Recognition of an antibiotic biosynthesis monooxygenase by a minibinder

The target is an antibiotic biosynthesis monooxygenase from Streptomycetaceae, or possibly one domain of it. Its binding site is a helical surface bordered by an extended loop.

Target sequence: MEVFPEMAMDFERTWREVGESISREPDNLGQTLVRDTEEEGVYWVLSDWTSEDRFRAFEVSERHLAHRLKLKPYRRGGAMHVTEVIREIAPA

Starting binder, 92 residues: MTLQEYLNAFERELEARPGVIVDIMIPIDRRGRNIPDVVVYLDKKVIPTEAERERVMEEARRRAAEWEARANRLFAPSPEKAIEFRIRVMVI

Computed backbone of the complex, before any changes:
Amino acid sequence: MEVFPEMAMDFERTWREVGESISREPDNLGQTLVRDTEEEGVYWVLSDWTSEDRFRAFEVSERHLAHRLKLKPYRRGGAMHVTEVIREIAPA
Amino acid sequence: MTLQEYLNAFERELEARPGVIVDIMIPIDRRGRNIPDVVVYLDKKVIPTEAERERVMEEARRRAAEWEARANRLFAPSPEKAIEFRIRVMVI
């Protein structure tokens, strides 16, 4: 997500509220907001779901369209990719 | 001009009508196509009747078709990577 830099603190607060709402979805397995350390106003959201189909159903739901509306004032761009975990290595 | 800048301009054009908020995200499908997800929010306090909201959406879909066609001429690298707008509405 690309956010207007002057609105970053308000964005982070609003994102937390949206994220807490999304975390109550039965198919959501957790979310992480990370901020780019080099490019101002750039964020990534890592969102885990039980399946791509369940995420896609949520993505188009009216309750999620309401989430997008809350974040709209802060966002100047955004893209999304669906990925699959193929390897996870725990710390030694 | 990037596709994101182009879509931001489309968003601003539609938002020129009072009571209209537009949010656009750009998911990429598994084939690498850009599928701009365009959500149009209609504020019923500003556009109070269903008939008025239907007229607003009819015009928005017509404009979306024009902008989609031009986006394909400007940004699609090949017919298999065609850009397809997904238009949805929510009354708020």

The target's helical surface sets nonpolar V60, L65 and L69 among charged residues, including E52, R56, E59, R68 and K72. Its loop runs from R75 to H81. The binder meets the site with its first helix and three strands, the first of which lies along that loop.

Each round mutates the best design so far, called the reference. All structures, and all judgments of whether binding rises, falls or holds steady, are computed rather than measured.

1. According to the prediction, K to E at position 44 makes the binder no better or worse at holding the target. Neither side chain keeps a target contact from this loop position, which may explain why charge reversal is tolerated. A backbone hydrogen bond appears between binder I26 and target M80, without evident benefit. The starting design remains the reference.

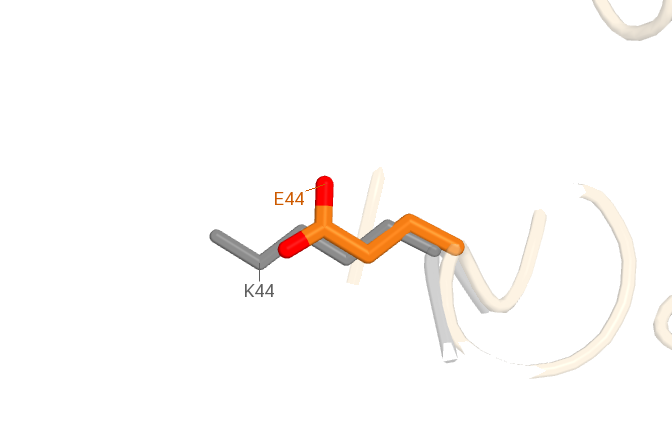
K to E at position 44, with the old side chain gray and the new one orange; target residues, blue in close-ups, are too distant to appear here. Each close-up shows one of several predicted models, with close polar atoms joined by dashes; some don't hold up in repeat predictions, and the text doesn't count them.

2. With E to Y at position 15 and M to W at position 90, the binder is predicted to hold the target less firmly. On the third strand, W90 extends methionine's contact with target L65 to E62 and A66. In the first helix, however, Y15 gives up a salt bridge to target K72, which also loses contact with binder I21. These losses may outweigh the added packing, although neither mutation is tested alone. Both are discarded.

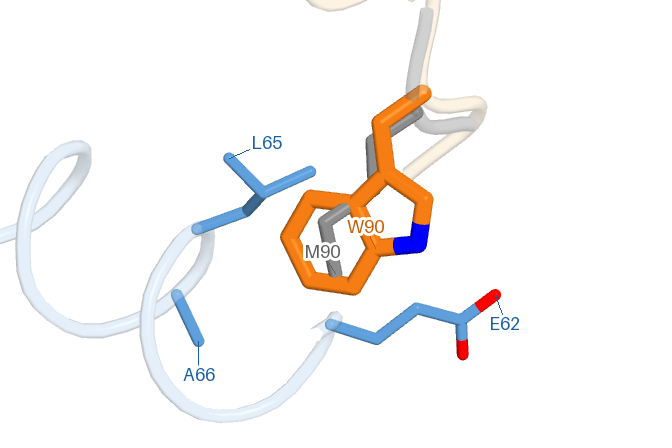
M to W at position 90, with target E62, L65 and A66.

3. What E to V at position 11 produces in the model is essentially unaltered binding. The helical glutamate forms a salt bridge with target K72, whereas valine only grazes it. This bridge seems dispensable, perhaps because binder E15 pairs with the same lysine. The reference stands.

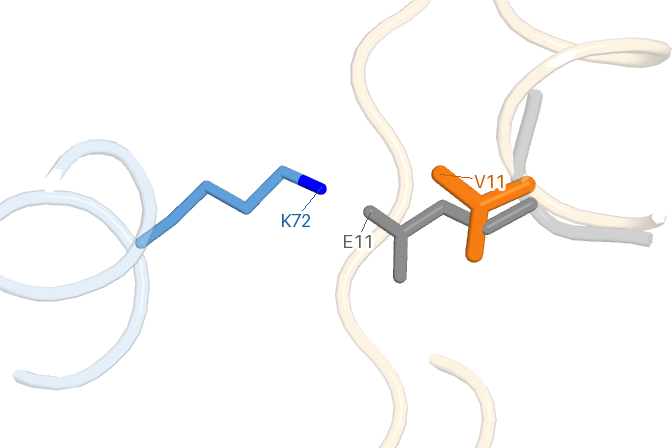
E to V at position 11, with target K72.

4. Per the model, D to F at position 23 probably lowers affinity for the target. This first-strand aspartate forms salt bridges with target R68 and R75, and a hydrogen bond to R68 through its backbone. Phenylalanine replaces these with packing against target R68 and L69, while still touching K72. The binder shifts, and its R30 loses a salt bridge to target E52. The arginine pair appears better served by a carboxylate than by a ring, and D23 stays.

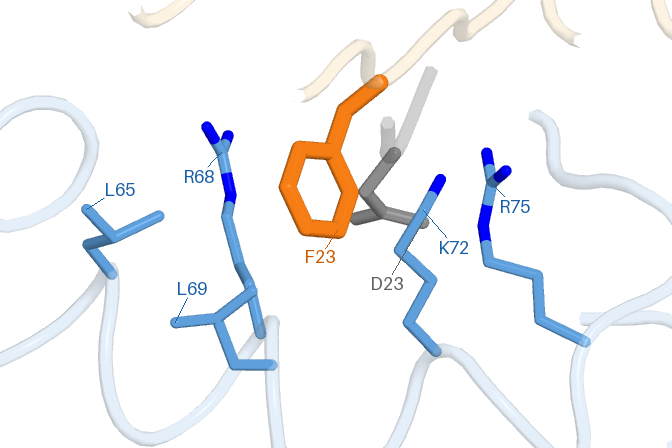
D to F at position 23, with target L65, R68, L69, K72 and R75.

5. The computed outcome of A to R at position 16 and K to E at position 44 is no real change in binding. These positions, in the first helix and a loop respectively, make no lasting target contact before or after mutation. Neither change is kept.

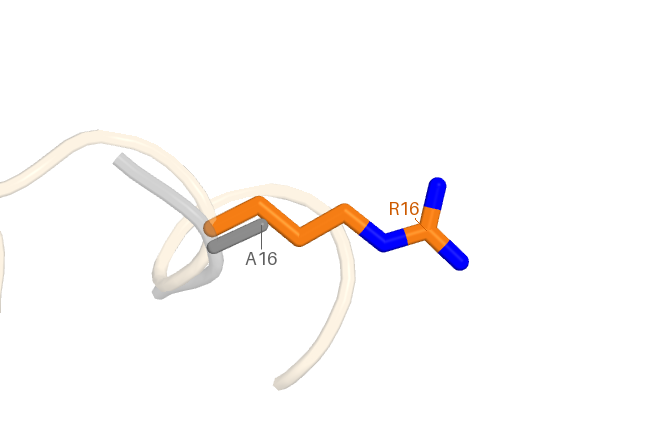
A to R at position 16, with no target residue near enough to draw.

6. According to the prediction, V to E at position 22 and R to P at position 88 make the binder far worse at holding the target. In the reference, the backbone of V22 hydrogen-bonds to target K72, while R88 rests against target V60 and bonds to its backbone. The mutant cannot be placed reliably, so its contacts are unknown. Proline lacks an amide hydrogen and could disrupt the third strand, but the new first-strand charge may also contribute. Both are dropped.

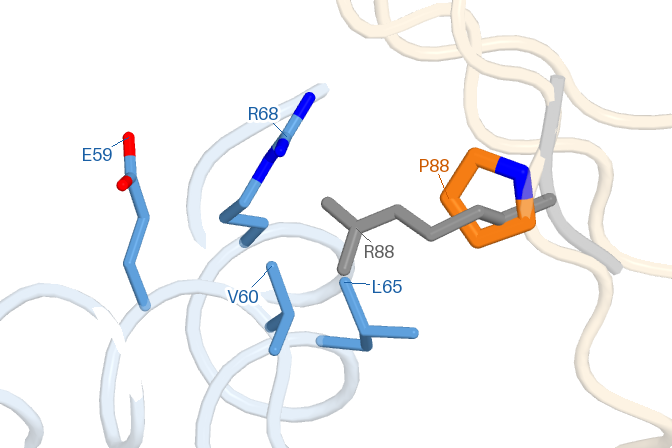
R to P at position 88, with target E59, V60, L65 and R68.

7. With P to R at position 27, the modelled binder holds the target more firmly. The first-strand proline only brushes target M80. Arginine packs against it and forms a salt bridge with target E59, despite the nearby positive charge of target R56. Binder I26 also gains contact with target A79 and a backbone hydrogen bond to M80. Both the longer side chain and the removal of proline's backbone constraint plausibly help. This design becomes the reference.

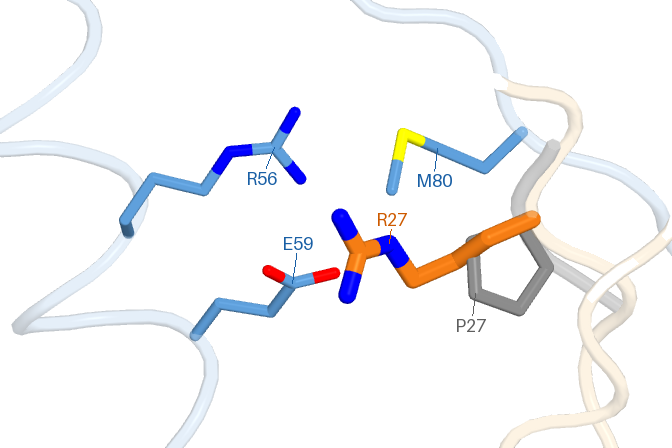
P to R at position 27, with target R56, E59 and M80.

8. What R to E at position 27 and K to A at position 45 produce is tighter predicted binding. E27 still lies against target M80 but exchanges charge partners, pairing with target R56 while sitting near the like-charged E59. Binder M25 and I28 lose their respective contacts with target R68 and H81. Loop position 45 has no stable contact in either form, so position 27 is the likelier cause, though this round cannot separate them. Both mutations enter the reference.

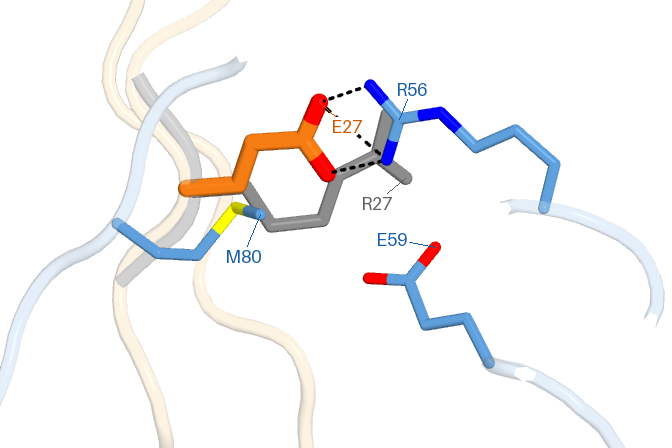
R to E at position 27, with target R56, E59 and M80.

9. Per the model, Q to W at position 4 probably reduces affinity. From the first helix, glutamine touches target G77 and hydrogen-bonds to the backbone of G78. Tryptophan covers both glycines but loses that bond, and the backbone bond from binder I24 to target R75 also disappears. The exposed target backbone seems to favor a polar partner over added bulk. Q4 is retained.

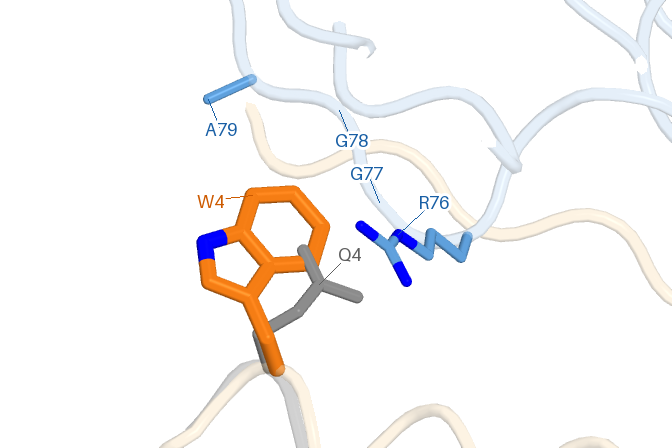
Q to W at position 4, with target R76, G77, G78 and A79.

10. The predicted outcome of R to K at position 30 and D to Y at position 37 is a loss of binding. In the binder loop, lysine preserves the charge but not the salt bridge to target E52. On the second strand, tyrosine keeps a backbone hydrogen bond to target R68 but forfeits the salt bridge. Binder I26 also loses its backbone pairing with target G78. Either mutation could be responsible, and neither is kept.

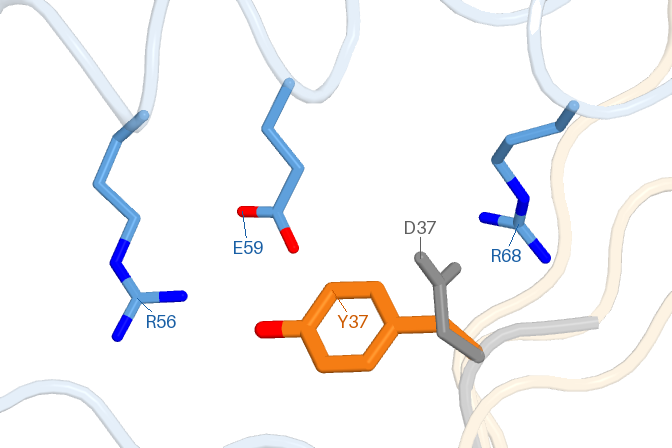
D to Y at position 37, with target R56, E59 and R68.

11. According to the prediction, I to Y at position 28 leaves the binder about as good at holding the target. This first-strand residue keeps its backbone hydrogen bond to target M80, and the ring adds contact with target A79. The extra packing brings no clear advantage, and the reference is unchanged.

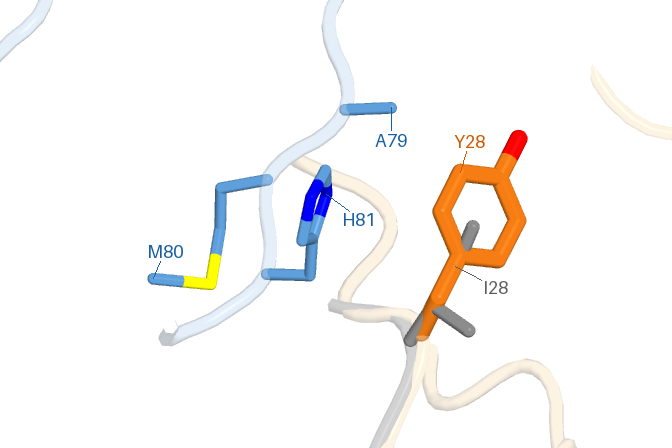
I to Y at position 28, with target A79, M80 and H81.

12. With R to K at position 88, the binder is expected to hold the target about as firmly. Lysine preserves the third strand's contact with target V60 and adds one with L65, but still places a positive charge near target R68. The two basic residues appear interchangeable here, and R88 stays.

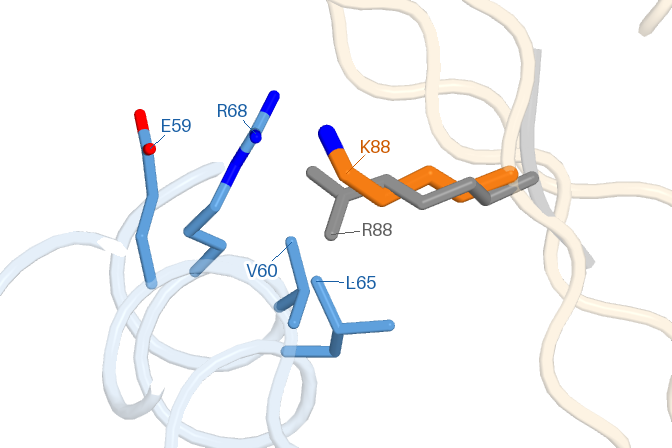
R to K at position 88, with target E59, V60, L65 and R68.

13. What I to H at position 28 produces is essentially unchanged computed binding. Histidine makes the same backbone bond to target M80 as isoleucine and tyrosine, suggesting that the main chain matters more here than the side chain. The reference keeps I28.

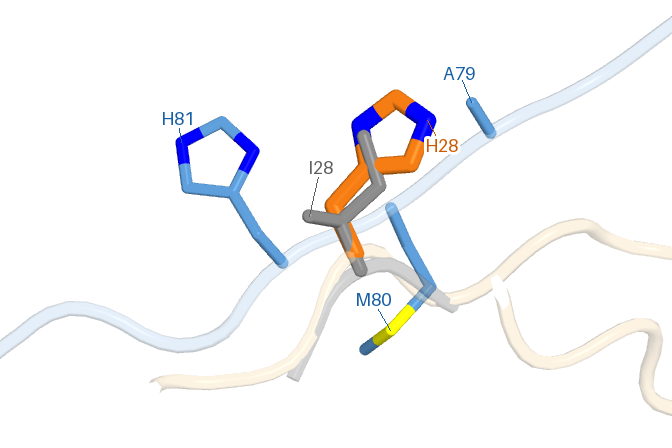
I to H at position 28, with target A79, M80 and H81.

14. Per the model, E to D at position 11 and I to L at position 92 probably do not alter affinity. The shorter acid still reaches target K72 from the helix, and leucine still meets target L69 from the third strand. Both preserve the local chemistry, and neither is adopted.

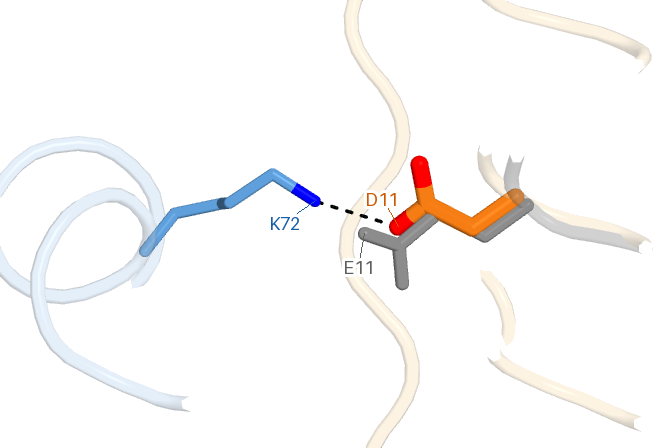
E to D at position 11, with target K72.

15. The modelled outcome of I to Y at position 26 and V to E at position 39 is a large loss of binding. Y26 retains the backbone bonds to target G78 and M80 and the contact with A79. On the second strand, E39 abandons target L65 for a salt bridge with R68, while binder I21 and M25 lose packing elsewhere. Placing a charge beside the nonpolar patch is a plausible cause, although tyrosine may share the blame. The reference stands.

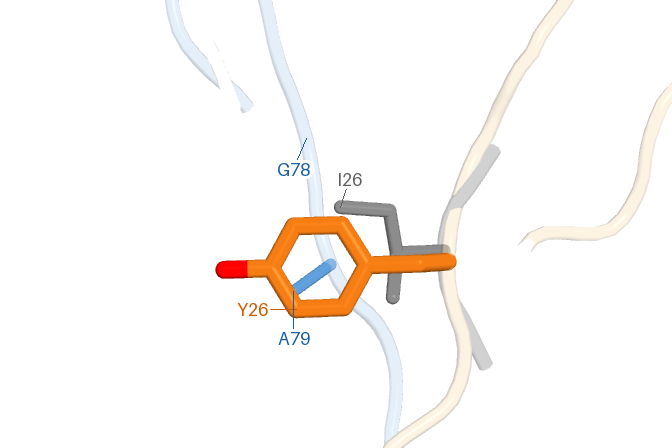
I to Y at position 26, with target G78 and A79.

16. According to the prediction, E to P at position 27 and R to L at position 88 make the binder much worse at holding the target. Proline surrenders the salt bridge to target R56 and most contact with M80, and binder Q4 loses its hold on the target loop. L88 touches target V60 and L65 and removes a like charge near R68. Round 7 suggests that proline accounts for some of the loss, but leucine's effect is unresolved. Neither is carried forward.

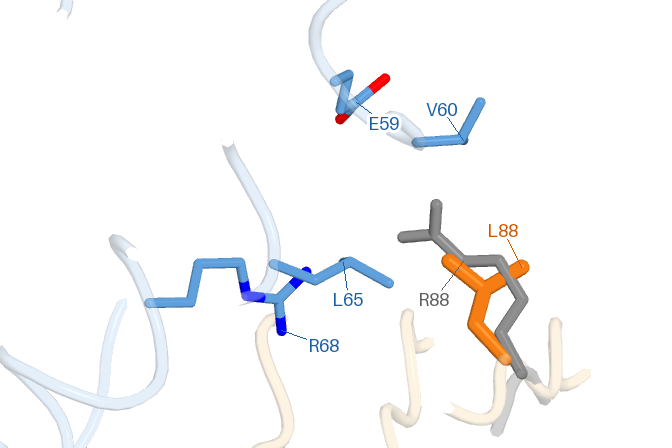
R to L at position 88, with target E59, V60, L65 and R68.

17. With E to R at position 27, the binder is predicted to hold the target less firmly. Arginine packs against target M80 and R56, but replaces the salt bridge to R56 with a like-charge encounter, and this time forms no bridge to target E59. Because binder A45 is unchanged, the comparison isolates a preference for glutamate. E27 stays.

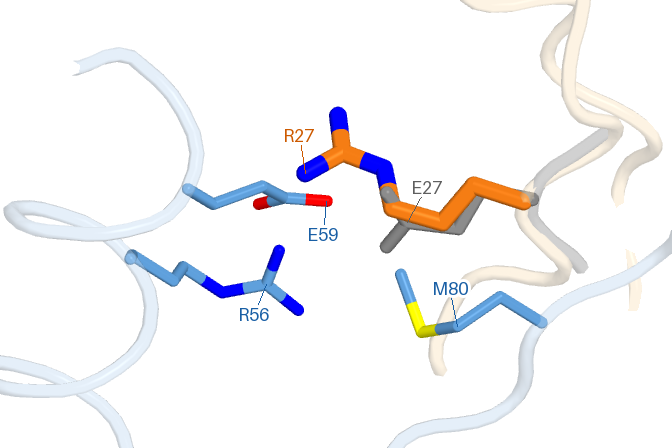
E to R at position 27, with target R56, E59 and M80.

The best design is the reference from round 8, which differs from the start by P to E at position 27 and K to A at position 45. Its predicted binding is far better than the starting design's, and its interface is modelled with confidence.

Final binder: MTLQEYLNAFERELEARPGVIVDIMIEIDRRGRNIPDVVVYLDKAVIPTEAERERVMEEARRRAAEWEARANRLFAPSPEKAIEFRIRVMVI

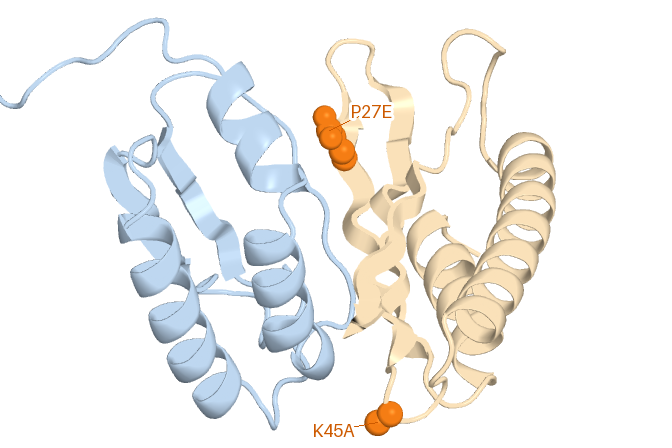
The final complex, with the target pale blue, the binder pale orange and the side chains that differ from the start shown as orange spheres.

The predictions favor a binder whose first strand pairs with the backbone of target G78 and M80 through positions 26 and 28. Between them, position 27 does best with glutamate, which lies against target M80 and pairs with R56; arginine comes next and proline last. They also favor an acid at binder position 23 for target R68 and R75, and a hydrogen-bonding glutamine at position 4 for the glycine stretch. Paired mutations support, less directly, keeping the salt bridges of binder E15, R30 and D37, and nonpolar V39 against target L65.

Binder positions 11, 16, 28 and 44 tolerate the substitutions tried, while 88 and 92 accept conservative ones. The predictions discourage trading polar contacts for aromatic bulk, placing proline in the interface strands and, more tentatively, putting a charge at position 39.